The surface this nanobody covers on its target, Host range protein, is a patch of helices and neighbouring loops that mixes nonpolar and charged side chains.

Target sequence: MITVNRCTERASAIVWTVEYLGLPEGFTTLSEYADYVDELMDDAGYEEFYFKTAEGYPVAYVALCISNDIHHKGDILDITNIVLKPRTGFAPWVWRWVYAEATRRGCQWVSRCEHEHDGSIRNVFKRV

Starting nanobody: EVQLVESGGGLVQAGGSLRLSCVASGIDVEYSLLAWYRQPPGNERDWVATIYQDYSKYADSVKGRFTVSRDNAKNTLYLQMNSLEPEDTATYYCWDDRHGIWGQGTLVTVSS

The predicted pose of the binder on its target:
Amino acid sequence: MITVNRCTERASAIVWTVEYLGLPEGFTTLSEYADYVDELMDDAGYEEFYFKTAEGYPVAYVALCISNDIHHKGDILDITNIVLKPRTGFAPWVWRWVYAEATRRGCQWVSRCEHEHDGSIRNVFKRV
Amino acid sequence: EVQLVESGGGLVQAGGSLRLSCVASGIDVEYSLLAWYRQPPGNERDWVATIYQDYSKYADSVKGRFTVSRDNAKNTLYLQMNSLEPEDTATYYCWDDRHGIWGQGTLVTVSS
Repeated sequence: MITVNRCTERASAIVWTVEYLGLPEGFTTLSEYADYVDELMDDAGYEEFYFKTAEGYPVAYVALCISNDIHHKGDILDITNIVLKPRTGFAPWVWRWVYAEATRRGCQWVSRCEHEHDGSIRNVFKRV
Repeated sequence: EVQLVESGGGLVQAGGSLRLSCVASGIDVEYSLLAWYRQPPGNERDWVATIYQDYSKYADSVKGRFTVSRDNAKNTLYLQMNSLEPEDTATYYCWDDRHGIWGQGTLVTVSS
């Protein structure tokens, strides 16, 4: 059984990101990258969650907030970050929880960003 | 087979220090995402500290008092605990993220 717990740290998620994708361009050490991420996320005001197994270890991380914009009627559950522990099959469980959470909060939309190869950002919105 | 064995717990007076060890087999601590958790009596396990390569992070409640480190030659993870308080009383566990394995725990009791 997967449980979802609110958290205030993201150490495992940072390491999973670097383990899977490598250190992002412009950073020379993991500590430099982690400090940068922590500084931004600690100040951002997102709600953060770990998905944990019955044994209590984390397998996925989600950061989210409620947003609104003039192009979408109703509240948007904005998924600002999703990080999956590499080599796990938990993505469907994470997305099921996301839509259930959007429903529970009365959101009409779930959104996430996709980064294109040319450096542009595409926002994807799905009706709940 | 991956195994983690904690040791170094015991009874200590408030203000004292202890160093916990976690001897690993079946993994290389140098390349592992490892953590310390603690379970106070009658409570759930709480995160204490994480270490991976040159990165470490601490729970606010232990920041400045506890230090996580490792000895790659001995394949051992350490938790140095200074300025201990009665609230630090717990069973301490090390954790290997990749395999989802806990050690069996070592009890730390801090008396006032």

All structures and binding outcomes here are computed rather than measured. Numbering runs sequentially along each chain, without an antibody scheme. Each variant edits the working design, the best nanobody so far.

## D54Q + D97Y

Binder D54, in the CDR2 loop, hydrogen-bonds to target S31. D97, in CDR3, hydrogen-bonds to target W16 and K85 and forms a salt bridge with the latter. Is binding lower or higher after D54Q + D97Y?

Prediction: Much lower. No reliable bound arrangement emerges. Tyrosine cannot keep the salt bridge, which may matter, though either edit could contribute.

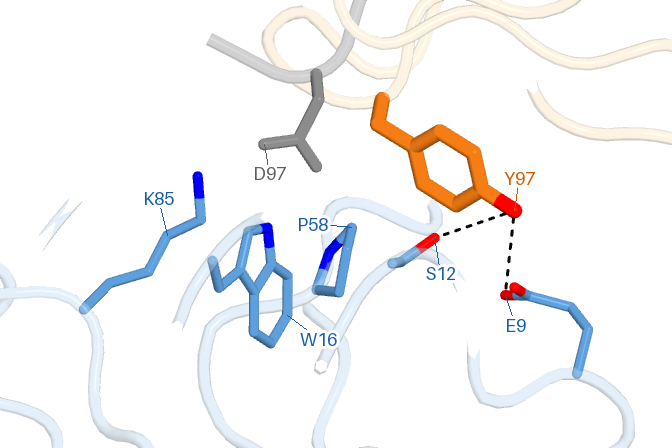
D97Y near target W16 and K85, with the old side chain gray, the new one orange and target residues blue. Here and below, any dashes link polar atoms that lie close in one sampled model; the description keeps to bonds found in a majority of the models.

## D54N

Binder D54 hydrogen-bonds to target S31 through both backbone and side chain. What does D54N, which removes the charge, mean for binding?

Prediction: Essentially unaltered binding. Only the bond from the binder's backbone remains, suggesting that the side-chain bonds add little. D54 stays.

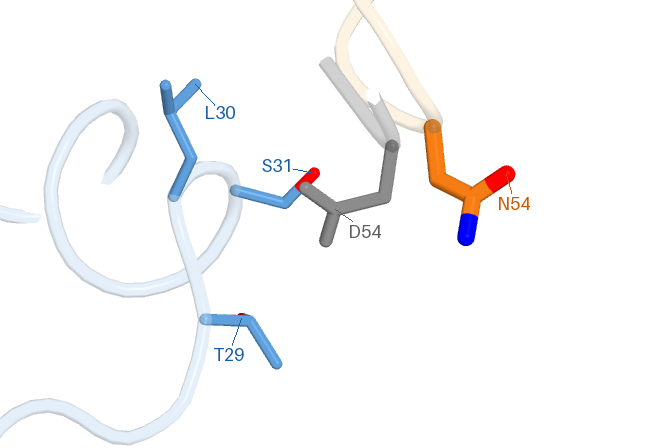
D54N beside target T29, L30 and S31.

## G100F

Binder G100, in CDR3, just grazes target Y57. How should G100F compare with the working design?

Prediction: Likely impaired. The nanobody's placement becomes uncertain, perhaps because a bulky ring does not fit where glycine sits.

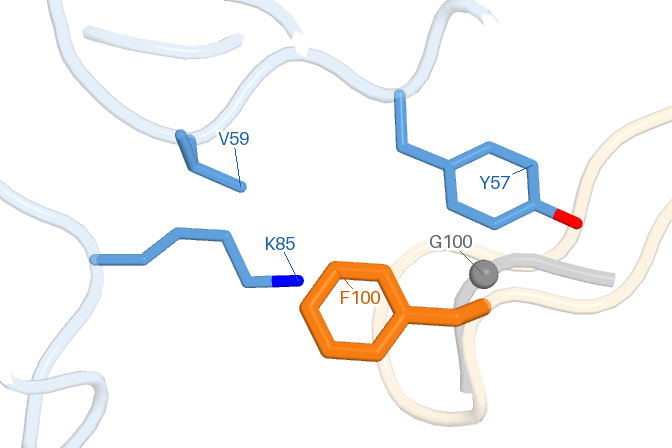
G100F near target Y57, V59 and K85.

## Y55S + K57R

In CDR2, binder Y55 nestles against target A11, V15, L30 and A34, while K57 pairs with target D38. Could Y55S + K57R tighten the hold?

Prediction: No, a far looser hold, with no dependable pose. Arginine keeps the positive charge, so the lost ring is the likelier, though unproven, cause.

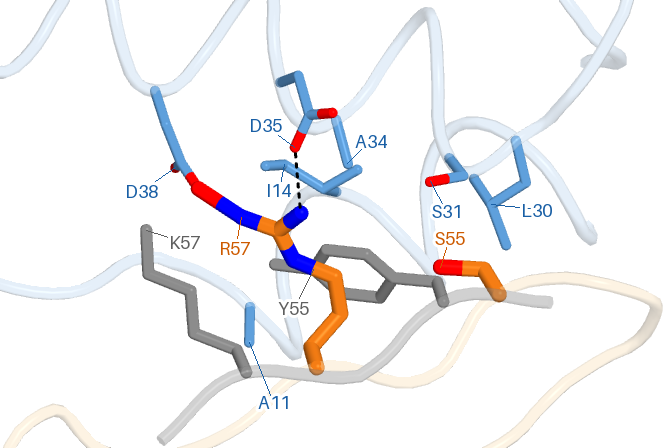
Y55S + K57R among target A11, L30, A34 and D38.

## Y55R + G100V

Binder Y55 covers that nonpolar patch, and G100 lies beside target Y57. Does binding rise or fall with Y55R + G100V?

Prediction: It falls sharply, leaving the contacts uncertain. Burying a charge could be costly, as could crowding the glycine's position.

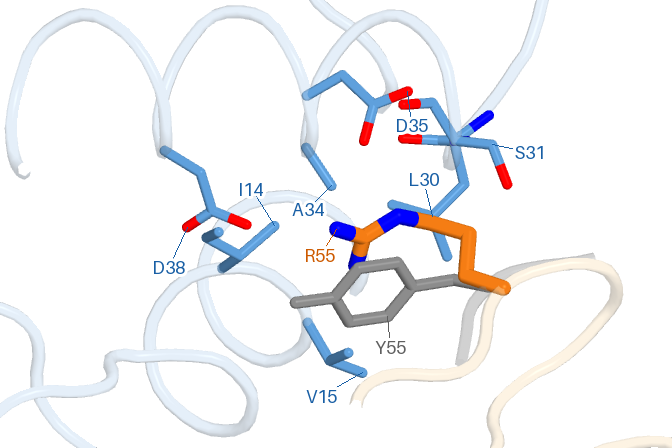
Y55R, overlaid on the earlier design's pose, near target V15, L30 and A34.

## Y55D

Binder Y55, resting on the target's helices, now changes alone. What is the consequence of Y55D?

Prediction: Greatly reduced binding, without a trustworthy pose. A short, charged side chain probably makes a poor cover for alanine, valine and leucine.

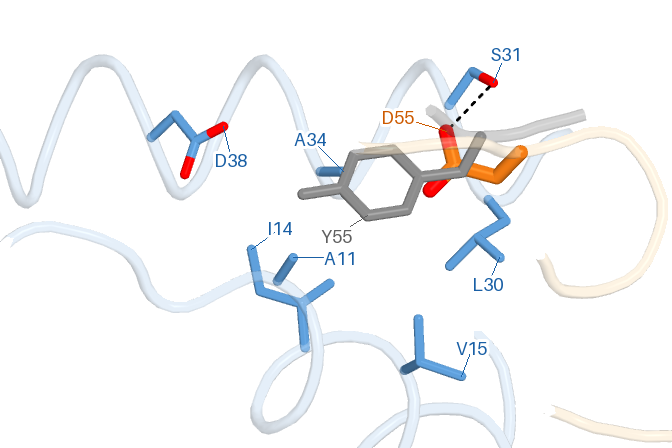
Y55D facing target A11, V15, L30 and A34.

## T50I + Y52T

In CDR2, binder T50 touches target A11, and Y52 leans on target V15 and L30. What should we expect from T50I + Y52T?

Prediction: Likely severely impaired binding. The new contacts are unresolved. Losing the ring may uncover nonpolar surface, or isoleucine may crowd its neighbours.

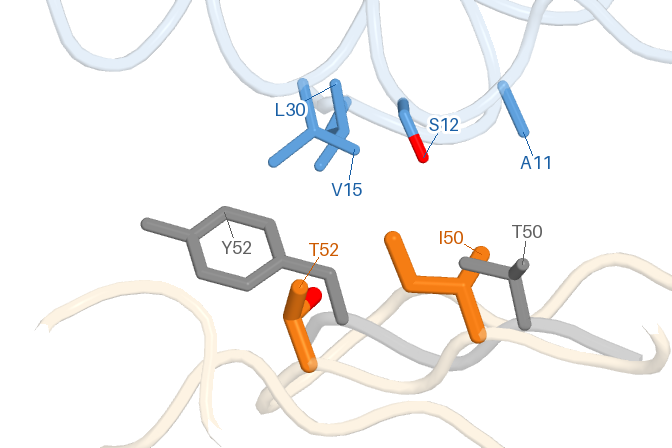
T50I + Y52T near target A11, V15 and L30.

## D54E

Binder D54 hydrogen-bonds to target S31. Could the longer acid of D54E grip more tightly?

Prediction: No, the hold stays similar. E54 only brushes target S31, while binder R98 gains a salt bridge to target E19. Position 54 again appears tolerant, and the starting sequence remains the working design.

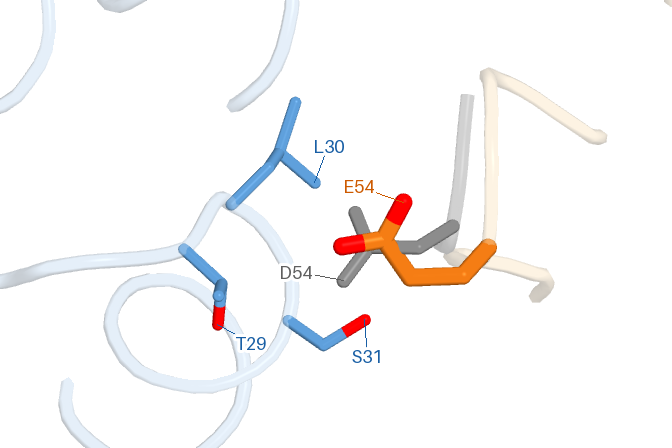
D54E beside target T29, L30 and S31.

## D28T + S32Y

Binder D28 and S32, in CDR1, make no lasting contact with the target. Is binding lower or higher after D28T + S32Y?

Prediction: Higher. Neither new residue makes steady contact either, but binder framework W102 gains a hydrogen bond to target E55. The effect may be indirect, since contacts at the edited positions do not explain it. Both edits carry forward.

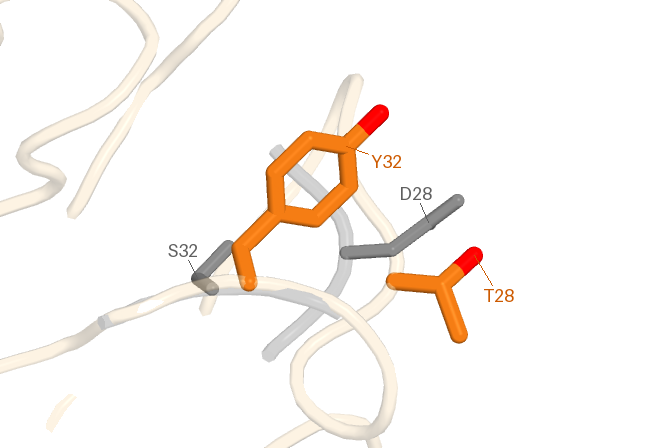
D28T + S32Y, with no target residue near enough to draw.

## Y55F

Binder Y55 lies against target A11, V15, L30 and A34. What follows when Y55F removes only its hydroxyl?

Prediction: Reduced binding. F55 touches the same residues, and binder W47 adds contact with target A11. The hydroxyl seems to matter, although the contacts do not show why.

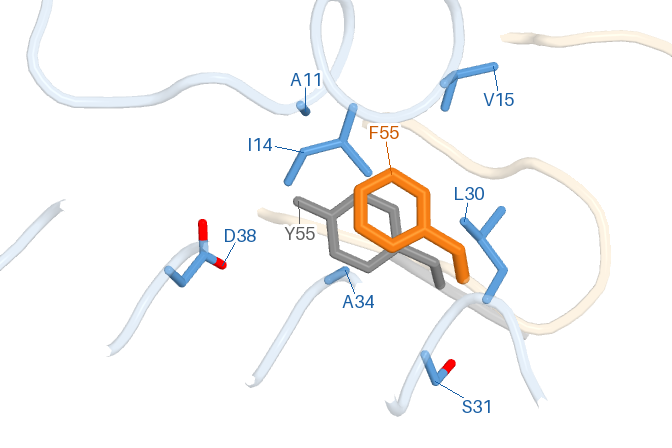
Y55F against target A11, V15, L30 and A34.

## L34M + G100A

Neither binder L34, in CDR1, nor G100 steadily touches the target now. How should L34M + G100A compare with the working design?

Prediction: Likely improved. A100 settles against target Y57, and binder R98 against target R87, while M34 makes no stable contact. A methyl group may fit where phenylalanine's ring does not, though M34 could help indirectly. Both edits are kept.

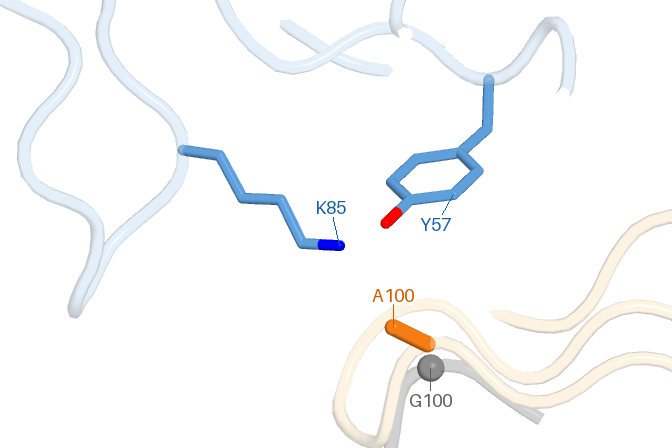
G100A near target Y57 and K85.

## Y55P + R98S

Binder Y55 covers the helical patch, while R98, in CDR3, touches the likewise positive target R87. Could Y55P + R98S strengthen the hold?

Prediction: No, a much looser hold, with no convincing placement. Proline removes the aromatic ring and constrains the backbone, plausibly outweighing any relief from charge repulsion.

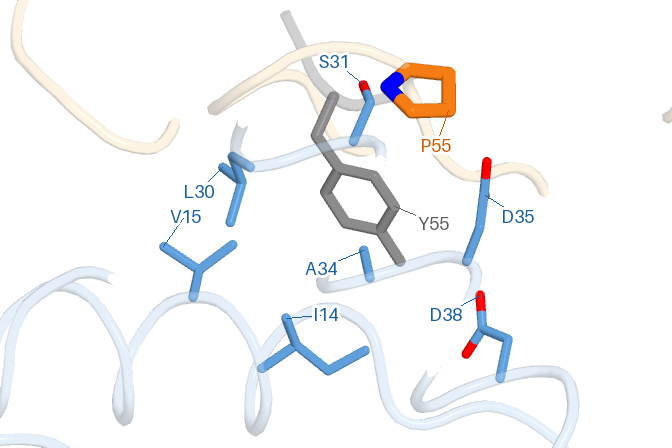
Y55P, overlaid on the earlier design's pose, near target V15, L30 and A34.

## K57T + R98I

Binder K57 touches target A11 and forms a salt bridge with target D38, while R98 adjoins target R87. Does K57T + R98I raise or lower binding?

Prediction: It lowers binding steeply, and the pose is uncertain. The lost salt bridge is a plausible cause, but the edits' effects cannot be separated.

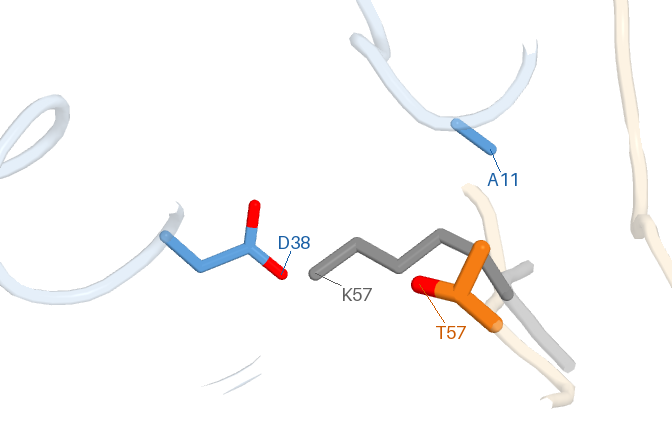
K57T near target A11 and D38.

## Q53Y + W95Q

Binder Q53, in CDR2, meets target L30, and W95, in CDR3, rests on target Y57. What does Q53Y + W95Q do?

Prediction: Binding is greatly reduced, with no reliable geometry. Glutamine probably cannot replace tryptophan's broad face, and the added tyrosine may also interfere.

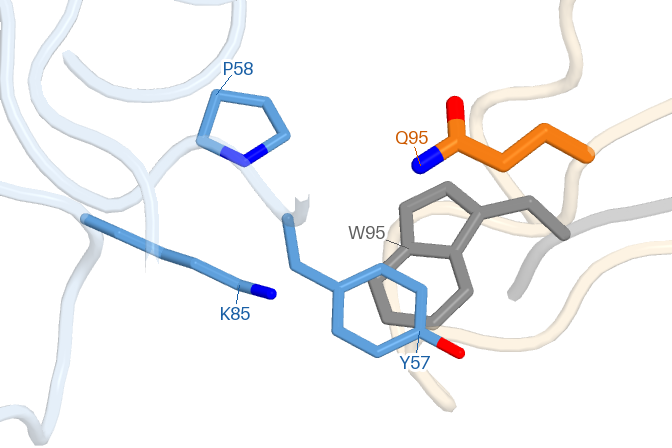
W95Q near target Y57, P58 and K85.

## Y52M + Y55H

Binder Y52 contacts target V15, E19 and L30, alongside binder Y55 on the nonpolar patch. What is the outlook for Y52M + Y55H?

Prediction: Likely far weaker than the working design. No clear pose results. Flexible methionine and smaller, more polar histidine may cover this surface less well than paired tyrosines.

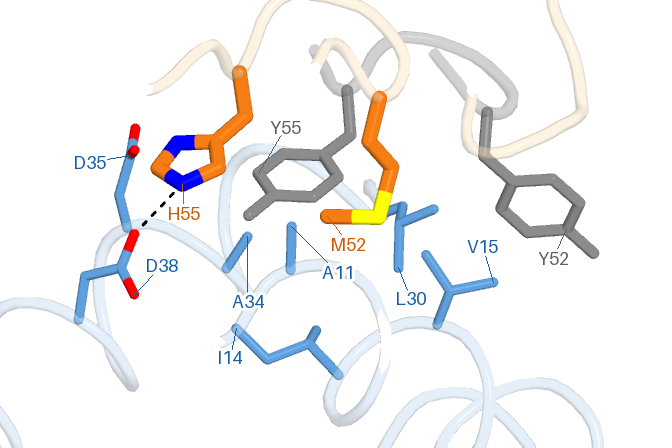
Y52M + Y55H among target A11, V15, L30 and A34.

## L33N

Binder L33, in CDR1, sits against target V15. Could L33N, a change to a polar side chain, give a tighter hold?

Prediction: Yes, a much tighter hold. N33 still touches target V15. Binder D54 gains hydrogen bonds to target T29 and the backbone of target L30, and binder Y55 reaches target S31. Meanwhile, D54's backbone bond to target S31 disappears, as does packing of binder D97 and R98 against target K85 and R87, respectively. The nanobody may settle differently, since the local contact does not explain the gain. The edit is kept.

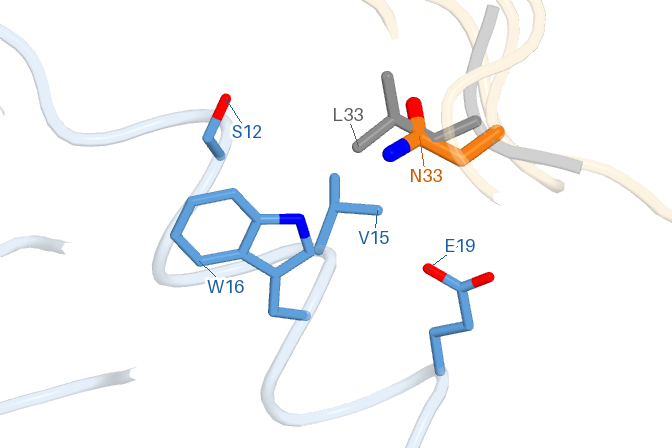
L33N near target S12, V15, W16 and E19.

## What the target wants

The best design carries D28T + S32Y + L33N + L34M + G100A and is predicted to bind far better than the start, with a confidently modelled interface.

Final nanobody: EVQLVESGGGLVQAGGSLRLSCVASGITVEYYNMAWYRQPPGNERDWVATIYQDYSKYADSVKGRFTVSRDNAKNTLYLQMNSLEPEDTATYYCWDDRHAIWGQGTLVTVSS

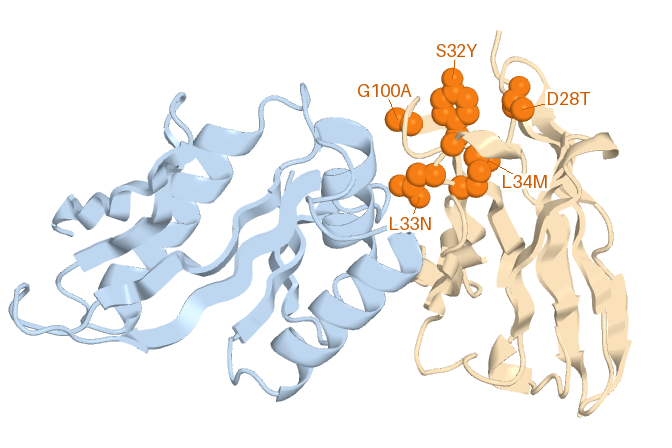
The final complex, with the target pale blue, the binder pale orange and changed side chains as orange spheres.

The predictions favor tyrosines at binder positions 52 and 55, over target V15 and L30. The evidence is strongest at 55, where even phenylalanine falls short. They also favor keeping binder K57 opposite target D38, D97 by target W16 and K85, and W95 on target Y57, although each is changed only alongside another edit.

On the binder, asparagine is preferred to leucine at 33, and position 54 accepts aspartate, asparagine or glutamate. T28 with Y32, and M34 with a small alanine at 100, are supported as pairs. The predictions argue against a bulky ring at 100, a charge at 55, and edit pairs that strip away the interface's aromatic rings or salt bridges.